# Recognition of a DUF2200 protein by a helical minibinder

The starting design was a 65-residue minibinder modelled against its target, a DUF2200 family protein from Bacillota.

Target sequence: MTSNERVYNYTFSSIYKNYVNKVERKDKPVEQLDALLKWLTELNDNELAEYKQNNATLREFFEAAPMNPRRKEIKGVVCGVRVEDIEDPLMQEIRYMDKIVDELARGKNFENIFR

Starting design: ELITKELADKLRKKYGGMYPADDVIDIIEEYDGKISEEEFKELAKKYLKNYPPEEAKEMFDFLFQ

The two are predicted to dock like this:
């Protein structure tokens, strides 16, 4: 529906800035956020840095990133939905990302956030 | 007046699953009964400036109108 399309058209850079706000509010290091994002997307430091500054939409971002196959082991609730139950593939990728950031912010043991 | 989780429930019912609202819901639930409306607006401001301003306005109008 139109609300999903609105989410897909946000830029990764704007979402990333809010992830930084979220983890720093909980006294978590941005280095841990970046490590989780690199694990999830299989992007290297230079590629991730470029996306932090460019205008790629979330759709464009997830279409370009290789994506770690272990992400399918991510389970649980974020944003009111159980991520493993999401049918729309792009929304599911977005919520996998939201879920691991939420786990970091909530203080889950860092080594256990990686799957 | 102190914000409560009822405000988050109201926002979730209409806007749940959309990034501006999801960020704000998290803040409301974290600070349930702990901060004033003014303190909440200041805290949410950091998140909302990274989204189109019309969406932030729409959401706050819904919450406080």
């Amino acid at each position: 529906m139109t609300s999903n399309e609105r989410v897909y058209n946000y830029t990764f850079s704007s979402i990333y800035k809010n992830y930084v706000n979220k983890v720093e509010r909980k006294d978590k290091p941005v280095e841990q956020l970046d490590a989780l994002l690199k694990w999830l997307t299989e992007l290297n430091d230079n590629e991730l840095a470029e996306y932090k500054q460019n205008n790629a939409t979330l759709r464009e971002f997830f279409e370009a990133a290789p994506m770690n196959p272990r992400r399918k082991e991510i389970k649980g609730v974020v944003c009111g939905v159980r991520v493993e139950d999401i049918e729309d593939p792009l929304m599911q990728e977005i919520r996998y990302m939201d879920k691991i950031v939420d786990e970091l912010a909530r203080g889950k043991n860092f080594e256990n956030i990686f799957r | 007046e102190l914000i409560t989780k009822e405000l988050a429930d109201k926002l979730r019912k209409k806007y749940g699953g959309m990034y501006p609202a999801d960020d704000v819901i998290d803040i409301i639930e974290e600070y349930d009964g702990k901060i004033s409306e003014e303190e909440f607006k200041e805290l949410a401001k950091k998140y909302l400036k990274n989204y189109p301003p019309e969406e932030a306005k729409e959401m706050f109008d819904f919450l406080f109108q």

The binder lay across a mostly helical surface. Its Tyr19 nestled among target Val7, Tyr10, Ile15, Leu58 and Ile94 and hydrogen-bonded to target Asp98. Binder Asp23, Tyr47, Asn50 and Tyr51 gathered around target Asn18, while acidic side chains paired with target Arg6, Lys22, Arg25 and Arg95.

Each trial mutated the best design so far, called the incumbent. All structures and changes in binding came from computation, not from measurement.

## 1. Positions 30 and 50

The binder received tyrosine in place of Glu30 and leucine in place of Asn50. The glutamate had paired with target Arg25 and touched Lys26; the asparagine had touched target Ser14 and Lys17 and hydrogen-bonded to Asn18. The variant ranked far lower than the starting design. No reliable bound arrangement emerged, and neither mutation could be blamed individually.

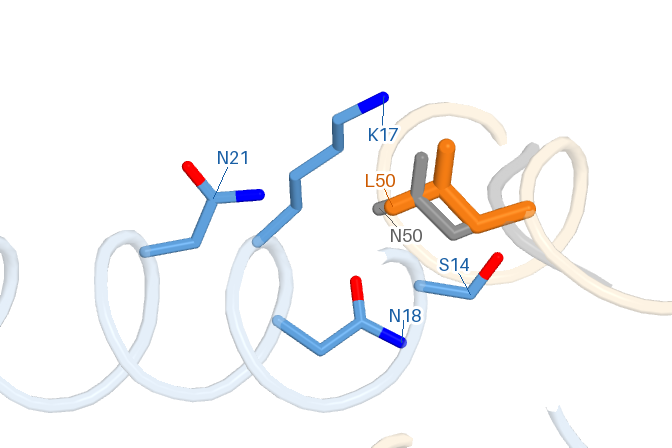
Leucine (orange) in place of binder Asn50 (gray), with target Ser14, Lys17, Asn18 and Asn21 in blue. Dashes in these pictures mark polar contacts in a single prediction; a bond that most other predictions lack is treated as absent in the text.

## 2. Position 50

Histidine in place of binder Asn50 altered the same contact with target Ser14, Lys17 and Asn18. It underperformed in silico. The ring touched those residues, and a backbone hydrogen bond formed to Ser14, but the bond to Asn18 disappeared. Histidine probably could not reproduce the smaller amide's geometry.

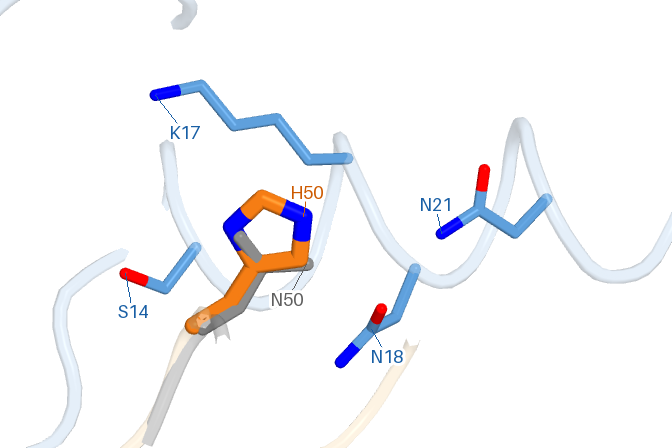
Histidine in place of binder Asn50, beside target Ser14, Lys17, Asn18 and Asn21.

## 3. Position 22

Valine went in place of binder Asp22, which had rested on target Cys79 and formed a salt bridge with Arg95. The design ranked higher and became the incumbent. Valine kept the cysteine contact without the bridge, suggesting that this target loop preferred a nonpolar neighbor. Elsewhere, binder Met18 reached target Arg95 and binder Tyr19 hydrogen-bonded to the target's own Tyr19, while binder Asp23 and Tyr51 lost their bonds to target Asn18.

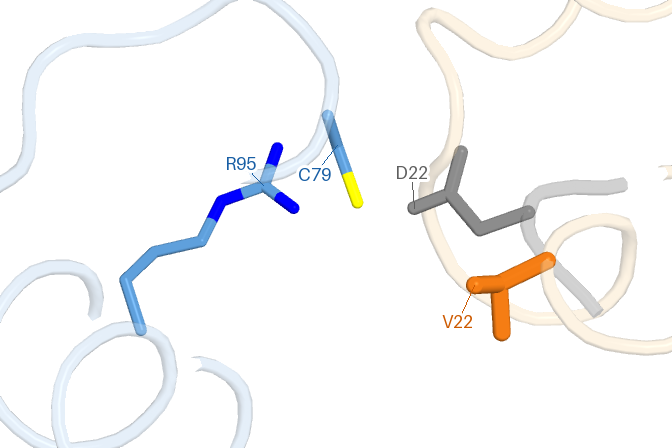
Valine in place of binder Asp22, near target Cys79 and Arg95.

## 4. Positions 42 and 55

This trial combined lysine in place of binder Glu42, which had no persistent target contact, with aspartate in place of binder Glu55, which had touched and hydrogen-bonded to target Tyr10. The pair outperformed the incumbent in silico, and both were carried forward. Aspartate kept the Tyr10 contacts and added a salt bridge to target Arg6, while lysine stayed off the interface. Binder Asp23 also regained its bond to target Asn18. This trial alone could not apportion the credit.

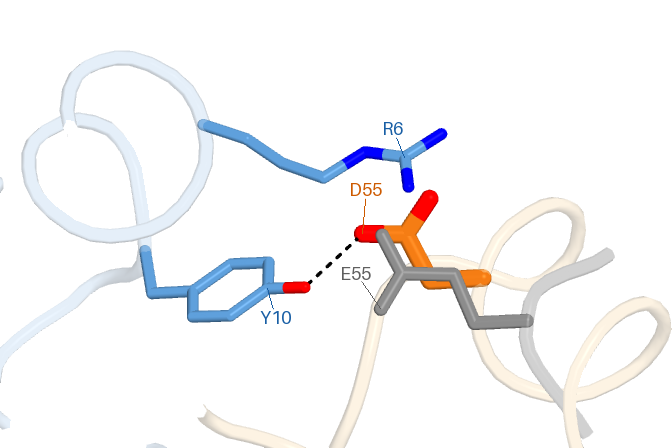
Aspartate in place of binder Glu55, with target Arg6 and Tyr10.

## 5. Position 46

Tyrosine was tried in place of binder Lys46, which had leaned on target Asn21. The result ranked far lower. Tyrosine touched the same residue and no other contact changed, leaving the drop unexplained.

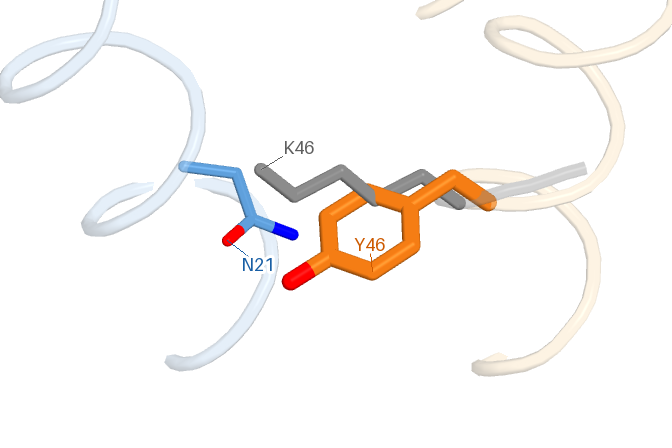
Tyrosine in place of binder Lys46, next to target Asn21.

## 6. Position 50

Arginine went in place of binder Asn50, which had touched target Lys17, hydrogen-bonded to Asn18 and made a backbone bond to Ser14. The variant underperformed by a wide margin in silico. Arginine stayed with Ser14 and Lys17 but let go of Asn18. As with histidine, a larger side chain seemed unable to replace that short polar link, and positive charge beside target Lys17 may have added a penalty.

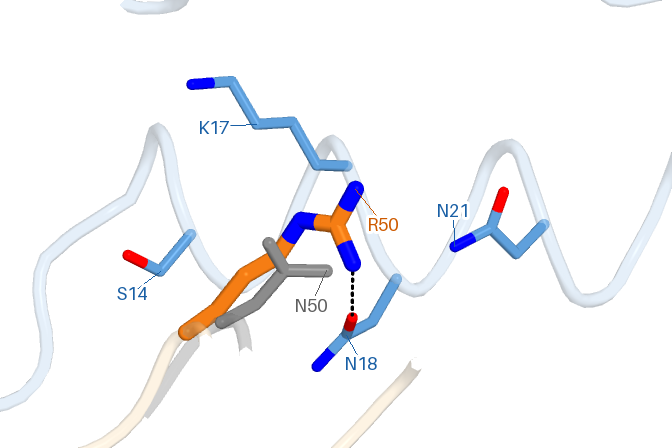
Arginine in place of binder Asn50, with target Ser14, Lys17, Asn18 and Asn21.

## 7. Position 51

Valine in place of binder Tyr51 changed a loop residue that had lain against target Tyr10 and Ile15. It ranked lower. Valine reached only Tyr10, and binder Asp23, Tyr47 and Asn50 lost hydrogen bonding to the target. The aromatic ring had probably filled space that helped seat its neighbors.

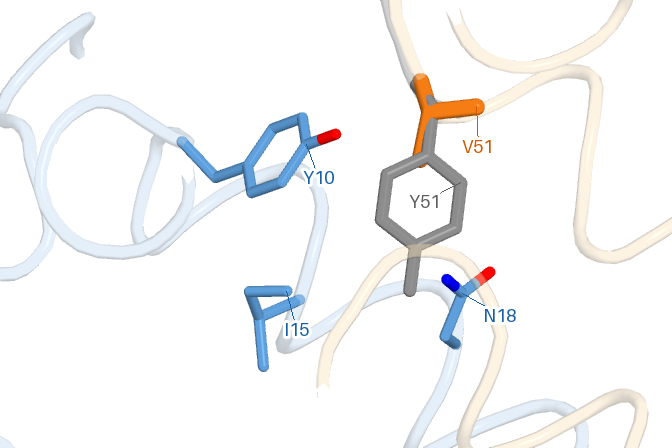
Valine in place of binder Tyr51, near target Tyr10, Ile15 and Asn18.

## 8. Position 27

Next came threonine in place of binder Ile27, which had only grazed target Arg25. The mutation underperformed in silico. Threonine made no lasting target contact, and binder Tyr47 lost its bonds to the target backbone at Asn21 and Lys22. Isoleucine's nonpolar bulk may have supported the interface from behind.

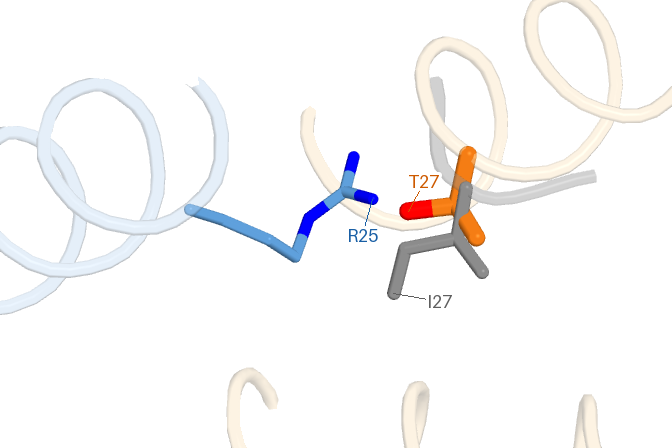
Threonine in place of binder Ile27, with target Arg25.

## 9. Position 55

Glutamate in place of binder Asp55 restored the original residue opposite target Arg6 and Tyr10. The design ranked about level with the incumbent, which was retained. Glutamate made the same salt bridge and hydrogen bond, so either acid apparently served. This hinted that binder Lys42 had contributed to the gain in trial 4, though no direct contact showed how.

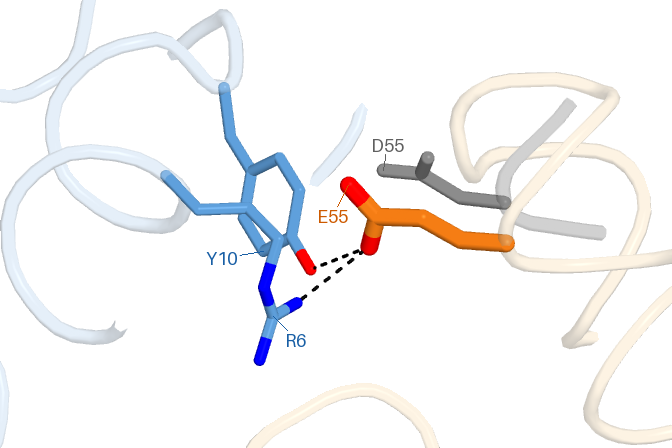
Glutamate in place of binder Asp55, beside target Arg6 and Tyr10.

## 10. Position 22

Isoleucine was tried in place of binder Val22, which had rested on target Cys79. It outperformed valine in silico and was carried forward. Isoleucine still met Cys79, while binder Tyr19 gained contact with target Leu58 and binder Met18 shifted from target Met91 to Arg6 and Tyr10. The extra carbon plausibly improved the fit of this nonpolar patch.

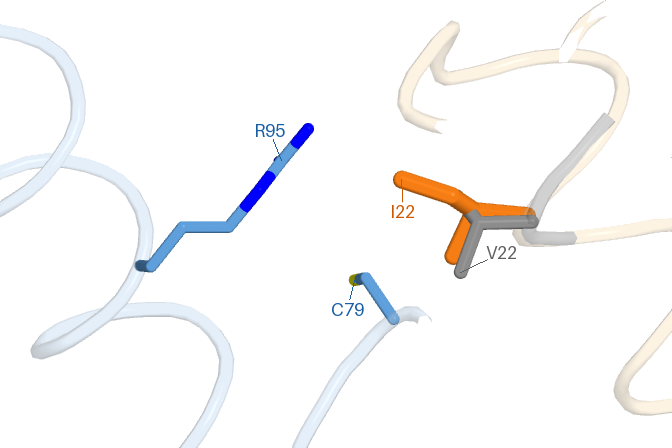
Isoleucine in place of binder Val22, near target Cys79 and Arg95.

## 11. Position 46

Leucine went in place of binder Lys46, which by then only brushed target Asn18 and Asn21. The ranking was essentially unchanged, and lysine stayed. Leucine settled against Asn21. Positive charge thus seemed dispensable here, and tyrosine's earlier penalty may have reflected its size or shape.

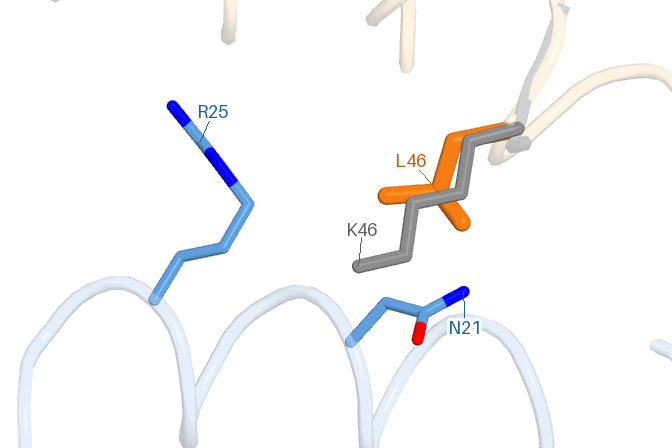
Leucine in place of binder Lys46, with target Asn21 and Arg25.

## 12. Position 30

The next mutation was leucine in place of binder Glu30, the salt-bridge partner of target Arg25 and a neighbor of Lys26. This design ranked lower. Leucine touched both residues but could not pair with their charges, the likely cost of putting hydrocarbon against a basic patch.

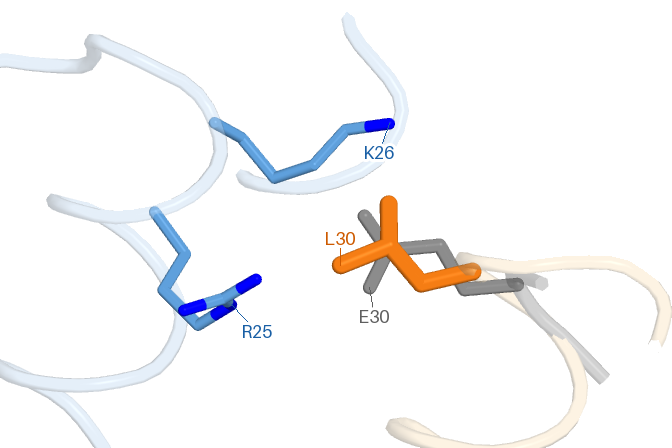
Leucine in place of binder Glu30, beside target Arg25 and Lys26.

## 13. Position 23

Tyrosine was introduced in place of binder Asp23, which had hydrogen-bonded to target Asn18. In silico, it greatly underperformed the incumbent. The ring lay against target Asn18 and Lys22 without that bond, suggesting that added surface was a poor substitute for a compact, charged acceptor.

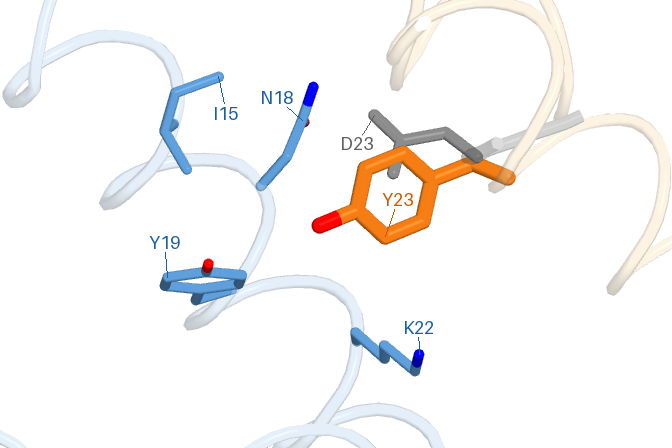
Tyrosine in place of binder Asp23, with target Ile15, Asn18, Tyr19 and Lys22.

## 14. Position 30

Aspartate in place of binder Glu30 shortened the acid that had paired with target Arg25 and touched Lys26. The two designs ranked about equally, so the incumbent stood. Aspartate formed salt bridges with both residues. Taken with the leucine result, this implied that charge mattered more than length.

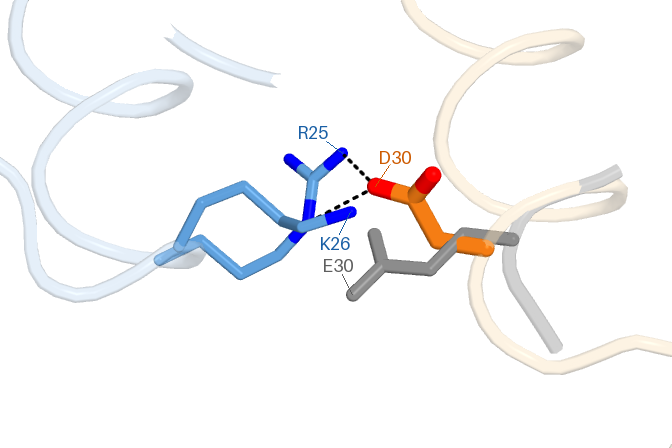
Aspartate in place of binder Glu30, near target Arg25 and Lys26.

## 15. Position 47

Aspartate went in place of binder Tyr47, which had spread over target Asn18, Asn21 and Lys22, hydrogen-bonding along that stretch and to Arg25. The variant performed comparably in silico and was not adopted. Aspartate kept the backbone bond to Asn18, hydrogen-bonded to Asn21 and formed a salt bridge with Arg25. Charge pairing probably offset the lost ring.

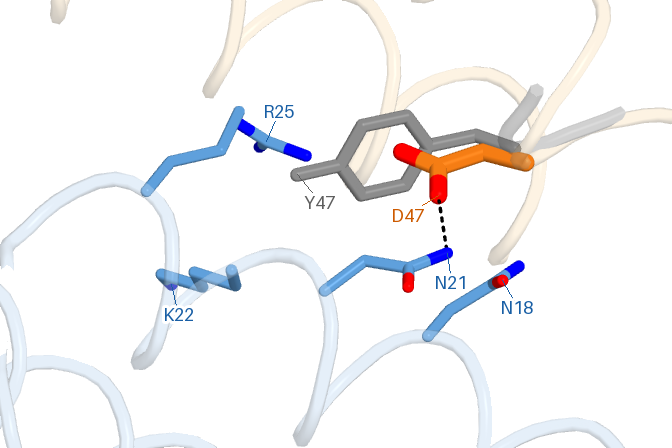
Aspartate in place of binder Tyr47, with target Asn18, Asn21, Lys22 and Arg25.

## 16. Position 23

Glycine in place of binder Asp23 removed the side chain bonded to target Asn18. The design ranked far lower. Glycine held no steady contact with the target, so crowding alone was unlikely to explain this position's sensitivity. The missing carboxylate was a plausible common cause, and glycine may also have loosened the helix.

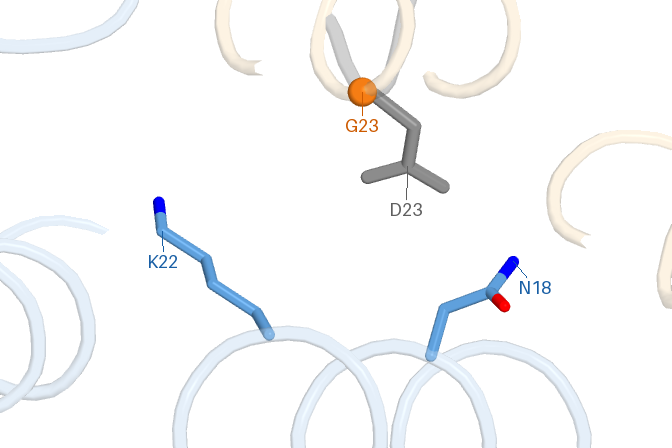
Glycine in place of binder Asp23, near target Asn18 and Lys22.

## 17. Position 51

Isoleucine was tried in place of binder Tyr51, which now touched target Tyr10, Ser14 and Ile15 and hydrogen-bonded to Asn18. It underperformed heavily in silico. Of those contacts only Tyr10 remained, and binder Asp23 again lost its bond to target Asn18. Like valine, isoleucine appeared to lack the ring's reach.

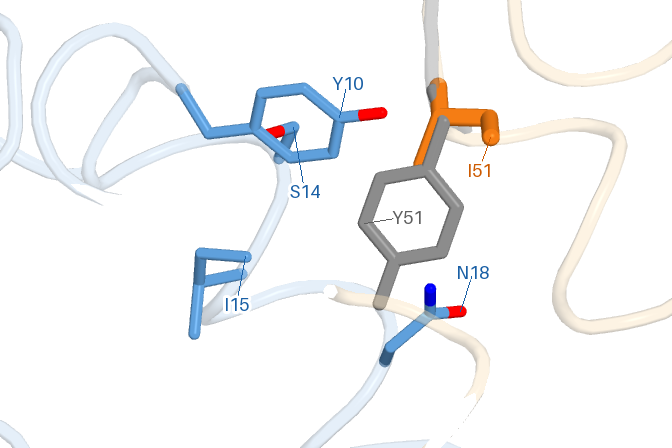
Isoleucine in place of binder Tyr51, with target Tyr10, Ser14, Ile15 and Asn18.

## 18. Positions 23 and 50

The binder received leucine in place of Asp23 and glutamine in place of Asn50, both hydrogen-bond partners of target Asn18. The combination ranked far lower. Leucine touched Asn18 without bonding, whereas glutamine kept the bond but lost its packing against target Lys17 and Asn18. Earlier trials made both mutations suspect, but their effects could not be separated.

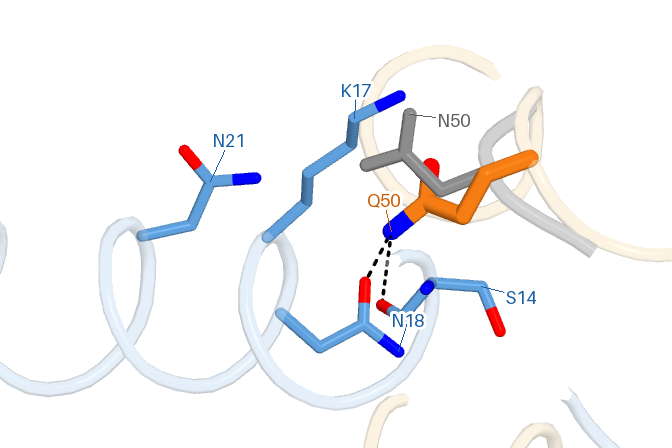
Glutamine in place of binder Asn50, beside target Ser14, Lys17, Asn18 and Asn21.

## The resulting design and the target's preferences

The best design overall came from trial 10, with isoleucine in place of Asp22, lysine in place of Glu42 and aspartate in place of Glu55. It ranked far higher than the starting design, and its interface was predicted with confidence.

Final design: ELITKELADKLRKKYGGMYPAIDVIDIIEEYDGKISEEEFKKLAKKYLKNYPPEDAKEMFDFLFQ

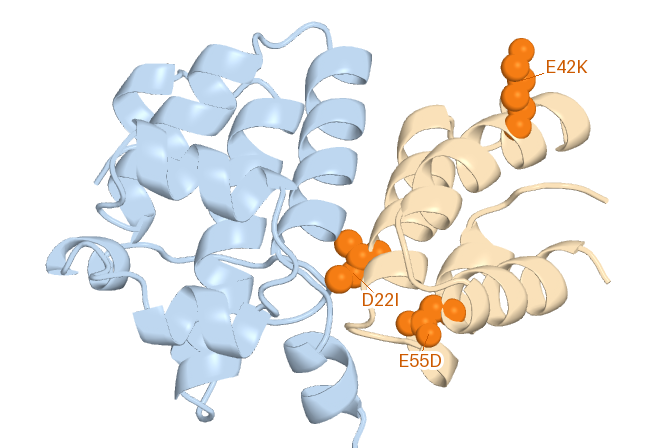
The final complex, with the target pale blue, the binder pale orange and side chains that differ from the start as orange spheres.

The predictions favored a nonpolar patch flanked by closely fitted polar groups. Binder Tyr19 occupied the target's hydrophobic pocket, with Met18 and Pro20 alongside, although none of these was tested by mutation. Binder position 22 did best with a branched hydrocarbon against target Cys79, isoleucine ahead of valine, and position 51 with tyrosine spanning target Tyr10 and Ile15.

Around target Asn18, the models preferred the binder's short, polar Asp23 and Asn50. Either acid served at binder position 30, facing target Arg25 and Lys26, and at position 55, facing target Arg6. Binder position 47 accepted tyrosine or aspartate, each able to engage target Arg25.

In the binder, the predictions argued against enlarging Asn50, giving up the acid at 23 or 30, trading Tyr51 for a branched aliphatic residue, or placing tyrosine at 46. They also favored keeping isoleucine over threonine at 27, despite its scant contact with the target.